A lone arginine, set on a helix near a patch of hydrophobic side chains, marked the binding site on stage II sporulation protein AA (anti-sigma F factor antagonist) from Lishizhenia. An 85-residue minibinder met this site with two helices. All structures and changes in binding came from computational prediction, and none was measured experimentally.

Target sequence: MNIIHKIETASKGVLILFLQGRMLSNENFEELLGAIDKGMDEGNNNFIIDLQELTHLNSSGLNTLLKCFTKLRSAGGELVLTQVNSHIENIFEISKLKSIFNICASTREALNFLNAQEA

Starting binder sequence: ERREERRERRRERRRERIEYKKRLLEELQQKLQAVLKKIEELGGDEDKIKEIAQEENAKLIKQLMKVVEMLRRDRREERRERRRR

Structure prediction before any mutation:
Amino acid sequence: MNIIHKIETASKGVLILFLQGRMLSNENFEELLGAIDKGMDEGNNNFIIDLQELTHLNSSGLNTLLKCFTKLRSAGGELVLTQVNSHIENIFEISKLKSIFNICASTREALNFLNAQEA
Amino acid sequence: ERREERRERRRERRRERIEYKKRLLEELQQKLQAVLKKIEELGGDEDKIKEIAQEENAKLIKQLMKVVEMLRRDRREERRERRRR
Repeated sequence: MNIIHKIETASKGVLILFLQGRMLSNENFEELLGAIDKGMDEGNNNFIIDLQELTHLNSSGLNTLLKCFTKLRSAGGELVLTQVNSHIENIFEISKLKSIFNICASTREALNFLNAQEA
Repeated sequence: ERREERRERRRERRRERIEYKKRLLEELQQKLQAVLKKIEELGGDEDKIKEIAQEENAKLIKQLMKVVEMLRRDRREERRERRRR
């Protein structure tokens, strides 16, 4: 089953990817990285990943999120995570990644954050 | 012509430094993957061993982010150079 169930343009140059289910397999990781790459090729510098419907994340999936973050940040863009439930947030804390990721409560807050970075 | 040759050498050295940083980033992410897997496998068992793995992970993350920020700075410098006209 695909882990990305919806992709939308959140604003000019910003894509939002809605994840769902279990991010546990190489196919899942390749799907996400591929979507980031495709979006960047289409001219998007900033991405929001909505995690509301993501229920499971293993260490390889966590590393994939980090790869998305570092790829975008090193290219001059940003990644923001939204709708992070307590289970996923605990995974971020245990791995010492919570302070590294940009986490917002909503798409609106994520867009405000991204607009502030444009200066 | 000599001016163009110096500009080409400068661009080549810049590309080489950037490529080195990209390779270093990949190495750090591979090490991080191994430590993240270790933390996952430990779960709630052996709290002391888990703390050691978490400390190792935090060190790798700091190194990773230093390289990421250098690459981000390099990217912005490239864009400024392209726009200077």

Each variant was made from, and compared with, the best binder so far, called the incumbent.

## Variant 1

Binder glutamate 40 was mutated to arginine and lysine 50 to tyrosine. Glu40 had touched target Asn58 and hydrogen-bonded to the side chain and backbone of Ser59, while Lys50 grazed target Ile94. The pair was predicted to impair binding. Arg40 bonded instead to the backbone of target Leu57, and Tyr50 stayed peripheral. Acidic groups suit the start of a helix, where Ser59 lay, so the charge reversal was the likelier cause.

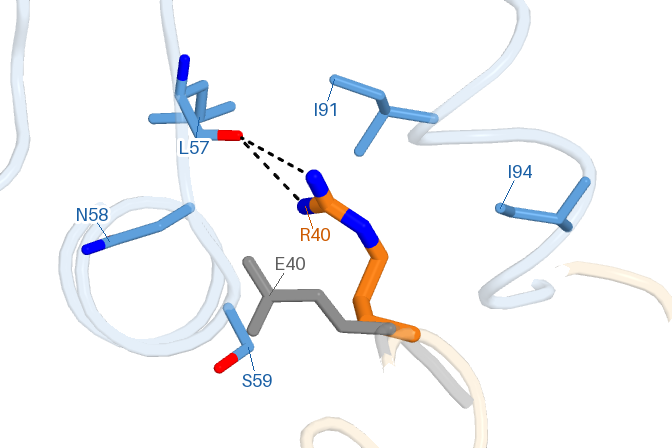
Glutamate 40 to arginine near target Leu57, Asn58 and Ser59, with the old side chain gray, the new one orange and target residues blue. Only one of the repeated predictions is pictured each time, with dashes for its possible hydrogen bonds; the description keeps to bonds found in a majority of the models.

## Variant 2

Glutamate 40 was changed to glycine and isoleucine 61 to tyrosine. Glu40 had held target Ser59, and Ile61 had rested against target Lys96, Leu97 and Ile100. By the model, this variant was less likely to bind. Tyr61 kept those partners and bonded to the target's Ser95 backbone, but Gly40 made no lasting contact. Losing the Ser59 bonds may have outweighed any gain.

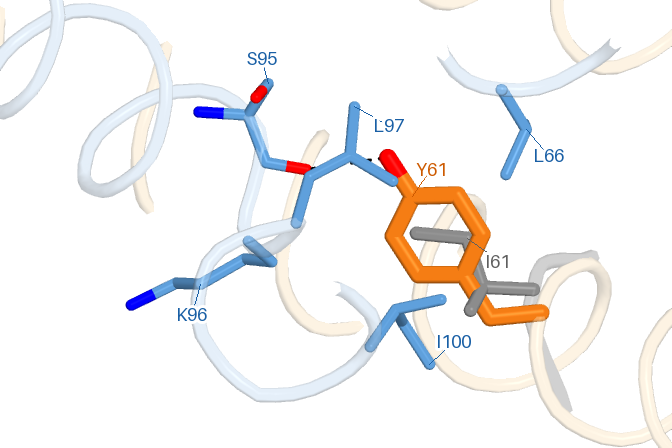
Isoleucine 61 to tyrosine beside target Ser95, Lys96, Leu97 and Ile100.

## Variant 3

On the second helix, isoleucine 61 was mutated to tryptophan and leucine 64 to histidine. Ile61 had covered target Lys96, Leu97 and Ile100, and Leu64 had met Leu66 and Thr70. Predicted binding was impaired. Trp61 reached target Leu66 and Ser95 but left Lys96 and Ile100, while His64 added a hydrogen bond to Thr70. Either bulk or polarity could have disturbed this largely hydrophobic patch.

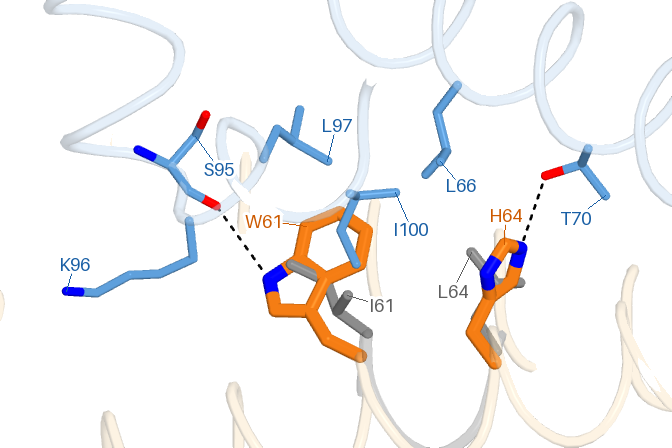
Isoleucine 61 to tryptophan and leucine 64 to histidine, with target Leu66, Thr70, Ser95 and Leu97.

## Variant 4

Leucine 32, which skimmed target Asn63 and Leu66, was changed to tyrosine, and leucine 71, which touched target Ser74, to phenylalanine. The model rated the result far less likely to bind. Tyr32 engaged target Leu66, Leu97 and Ser95, and Phe71 retained Ser74, but binder Leu36, Glu40 and Gln54 each lost a contact. One or both rings may have shifted the helices.

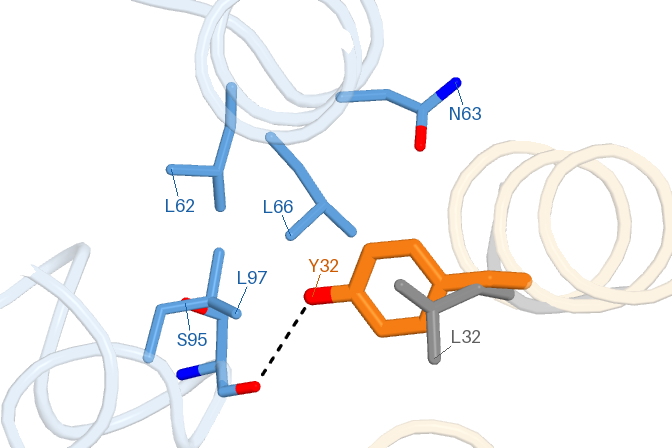
Leucine 32 to tyrosine among target Asn63, Leu66, Ser95 and Leu97.

## Variant 5

Leucine 64, seated against target Leu66 and Thr70, was mutated to glutamate. This was predicted to impair binding severely. The binder could no longer be placed reliably, so its new contacts were unknown. Burying a charge against a leucine was a plausible cost.

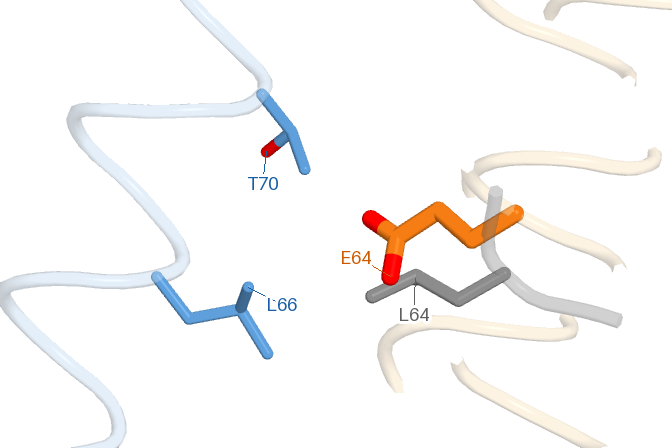
Leucine 64 to glutamate, with target Leu66 and Thr70.

## Variant 6

Leucine 71, next to target Ser74, was changed to tyrosine. Binding became far less likely, by the model. Tyr71 still touched Ser74, but binder Val68 lost that partner and binder Arg75 lost target Ala75. Together with variant 4, this suggested that an aromatic ring fitted poorly here.

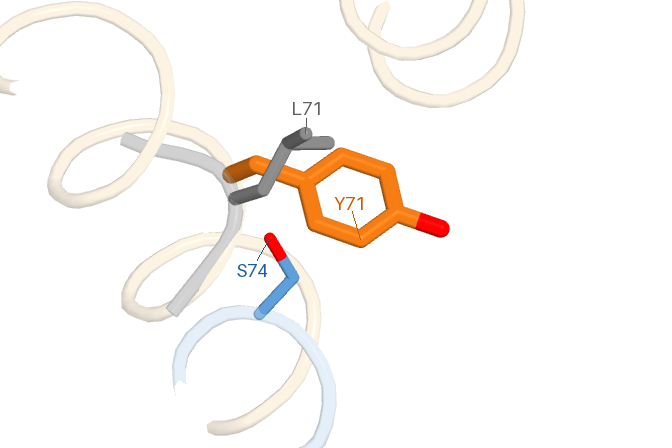
Leucine 71 to tyrosine beside target Ser74.

## Variant 7

Arginine 76, which had no persistent partner on the target, was mutated to alanine. Predicted binding was essentially unchanged. Ala76 had no such partner either, consistent with a position outside the interface.

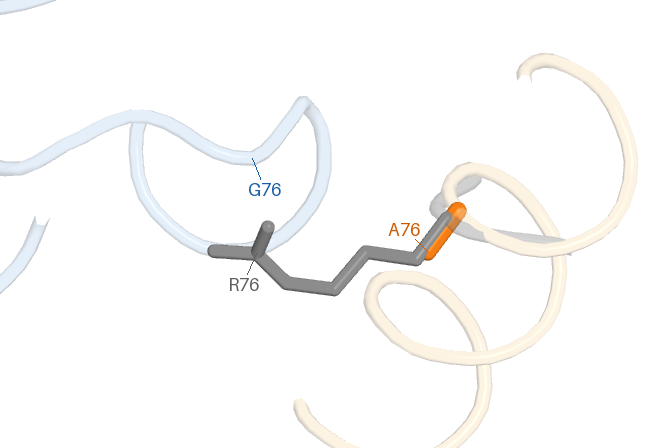
Arginine 76 to alanine near target Gly76.

## Variant 8

Arginine 75, late in the second helix and touching target Ala75, was changed to histidine. The mutation was predicted to improve binding, and this variant became the incumbent. His75 kept the contact and added a hydrogen bond to the Ala75 backbone. The shorter side chain may have been better placed to meet the end of the target helix.

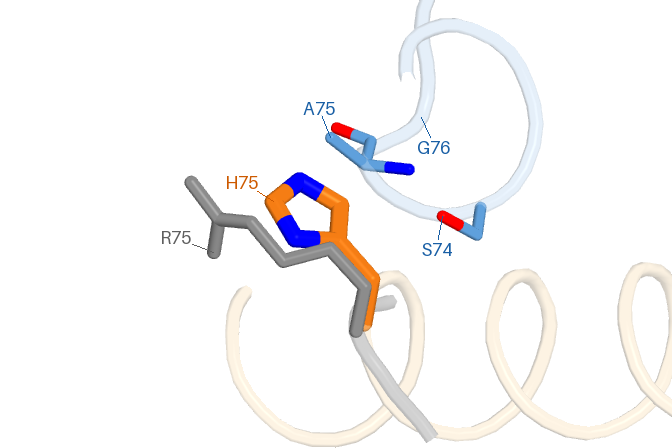
Arginine 75 to histidine, with target Ser74, Ala75 and Gly76.

## Variant 9

Glutamate 40, the partner of target Asn58 and Ser59, was mutated to aspartate. By the model, the design was less likely to bind. Asp40 preserved both Ser59 hydrogen bonds but lost Asn58, and binder Gln54 parted from target Ile94 and Lys96. Reach apparently mattered as well as charge, with the shorter acid perhaps pulling the binder out of position.

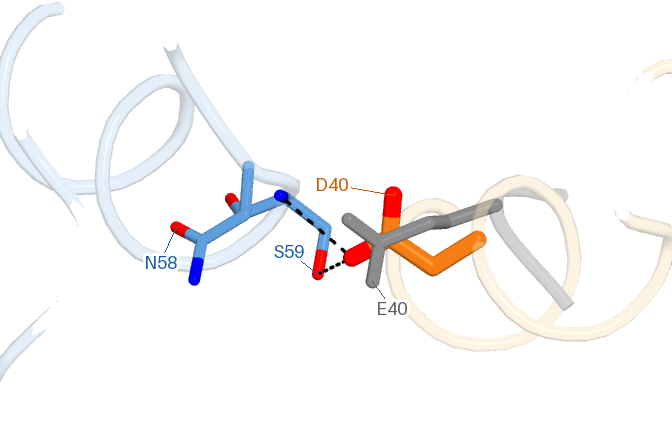
Glutamate 40 to aspartate beside target Asn58 and Ser59.

## Variant 10

Leucine 36, lying against target Asn63 and Ser95, was changed to alanine. The modelled likelihood of binding held steady. Ala36 touched target Ser59, and binder Gln33 lost target Asn63. New hydrogen bonds from binder Glu40 to target Ser60, and from the binder's Leu32 backbone to Asn63, may have compensated.

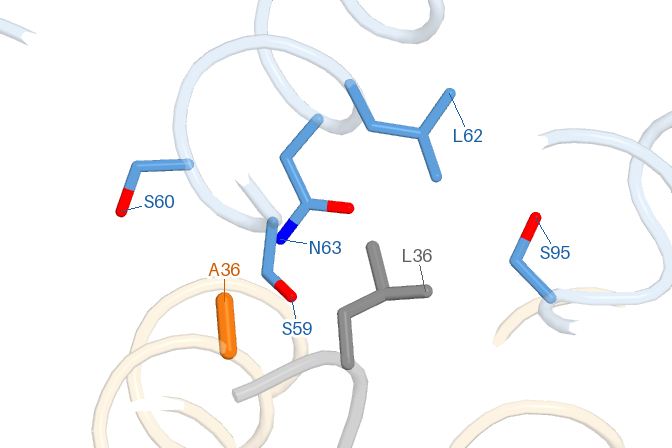
Leucine 36 to alanine among target Ser59, Ser60, Asn63 and Ser95.

## Variant 11

Leucine 32, which touched target Leu66 in the incumbent, was mutated to methionine. No appreciable change in binding was predicted. Met32 made the same contact, suggesting that a similarly sized hydrophobic chain served equally well.

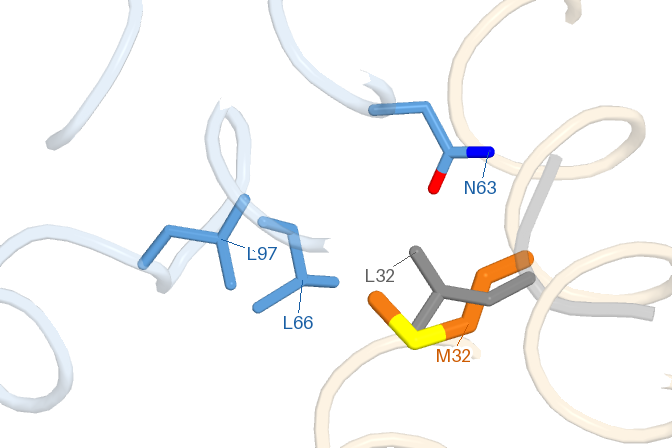
Leucine 32 to methionine, with target Asn63, Leu66 and Leu97.

## Variant 12

Arginine 72 was changed to asparagine. Despite lying near the like charge of target Arg73, it had formed a salt bridge with target Glu78 and hydrogen bonds to the backbones of Arg73, Gly76 and Gly77. The substitution was predicted to impair binding. Asn72 kept only the Arg73 backbone bond, probably lacking the length and charge to engage the loop and Glu78.

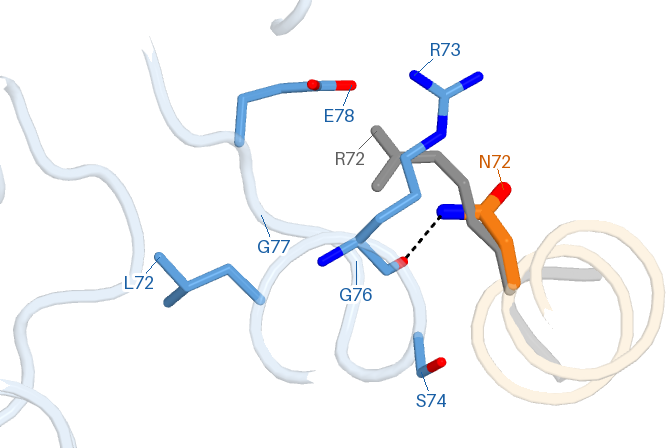
Arginine 72 to asparagine near target Arg73, Gly76, Gly77 and Glu78.

## Variant 13

Asparagine 57, hydrogen-bonded to the backbone of target Ser95, was mutated to alanine. This variant was more likely to bind, by the model, and took over as incumbent with His75 retained. Ala57 only brushed Ser95, and binder Leu32, Leu36 and Leu64 each lost a contact, so the contacts did not explain the gain. Alanine's stronger preference for helices may have contributed.

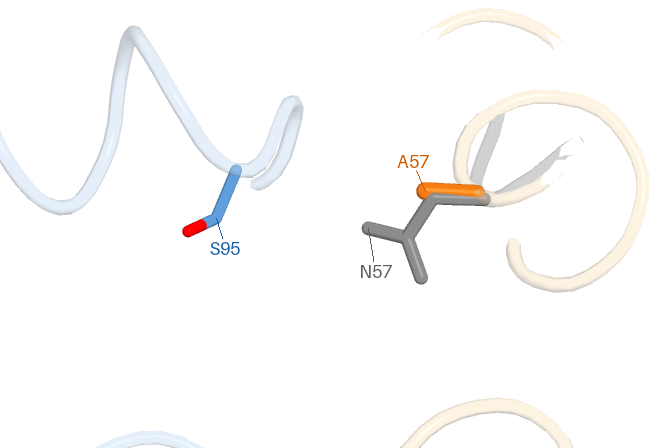
Asparagine 57 to alanine beside target Ser95.

## Variant 14

On the first helix, glutamine 29 was changed to leucine and leucine 36 to phenylalanine. In the incumbent, Gln29 had hydrogen-bonded to target Thr70 and Leu36 had touched target Ser95. The pair was predicted to improve binding, and both mutations were carried forward. Leu29 lay against target Leu66 and Lys67 and bonded through its own backbone to Asn63. Phe36 nestled among target Leu62, Asn63, Leu66, Ser95 and Leu97, while binder Leu64 regained Leu66 and Thr70. Fuller hydrophobic packing was the likely reason, although neither mutation was tested alone.

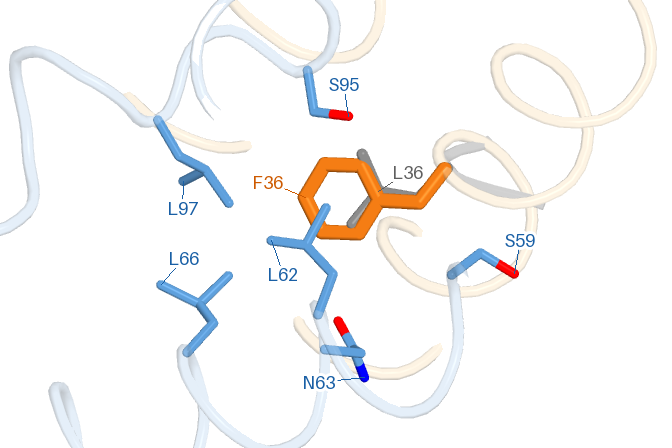
Leucine 36 to phenylalanine among target Leu62, Asn63, Leu66, Ser95 and Leu97.

## Variant 15

Lysine 37, in marginal contact with target Ser59, was mutated to glutamate. The design was about as likely to bind as the incumbent, by the model. Glu37 merely skirted target Ser59 and Ser60, so its charge probably mattered little.

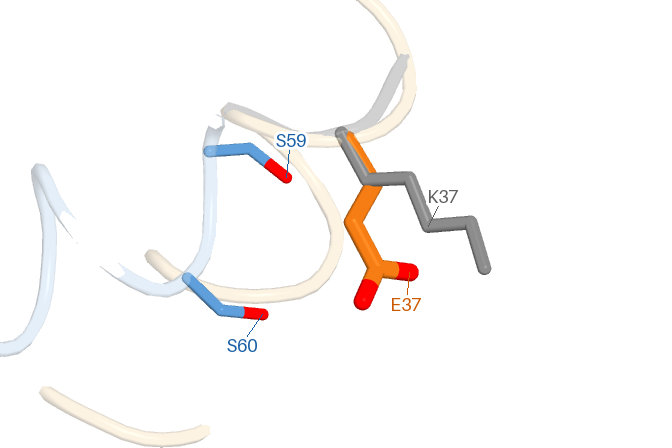
Lysine 37 to glutamate near target Ser59 and Ser60.

## Variant 16

Leucine 25, which rested on target Thr70, was changed to isoleucine, and alanine 58, which grazed target Lys96, to glycine. Predicted binding stayed about level. Both new residues touched those partners only lightly. Binder His75 lost target Ala75 and binder Gln54 lost Lys96, perhaps offset by new contacts from binder Val68 and Arg72 to target Ser74.

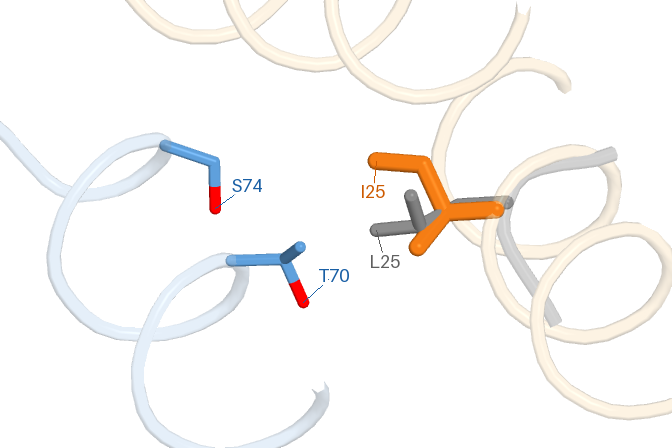
Leucine 25 to isoleucine, with target Thr70 and Ser74.

## Final design and site preferences

Variant 14 was the best overall, with a confidently modelled interface, and was predicted to be far more likely to bind than the start. It combined glutamine 29 to leucine, leucine 36 to phenylalanine, asparagine 57 to alanine and arginine 75 to histidine.

Final binder sequence: ERREERRERRRERRRERIEYKKRLLEELLQKLQAVFKKIEELGGDEDKIKEIAQEEAAKLIKQLMKVVEMLRRDHREERRERRRR

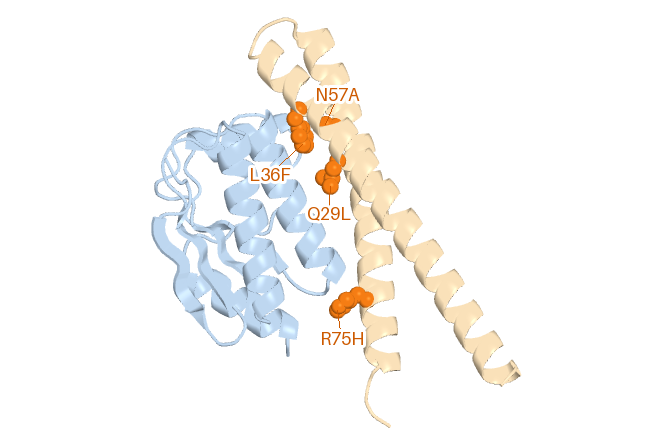
The whole final complex, with the target pale blue, the binder pale orange and side chains that differ from the start as orange spheres.

The predictions favored a hydrophobic center over target Leu62, Leu66, Leu97 and Ile100, supplied by binder Leu29 and Phe36 together with aliphatic Ile61 and Leu64. Binder Met65 and Val68, never varied, extended this surface toward target Phe69 and Arg73. Polar anchors were preferred at either end: a long acid at binder position 40 for target Ser59, and arginine at 72 for target Glu78 and the adjoining loop. The model also favored alanine at binder position 57, leucine at 71 and histidine at 75, while tolerating the changes tried at 25, 37, 58 and 76.

The predictions argued against an acid at binder position 64, an aromatic ring at 71, and shortening either anchor. Aromatics at 32 and 61 also appeared only in poorer variants, though always alongside another mutation. Each bonded to the target's Ser95 backbone, whereas removing such a bond at 57 accompanied a gain, so an extra hydrogen bond alone was a poor guide to predicted binding.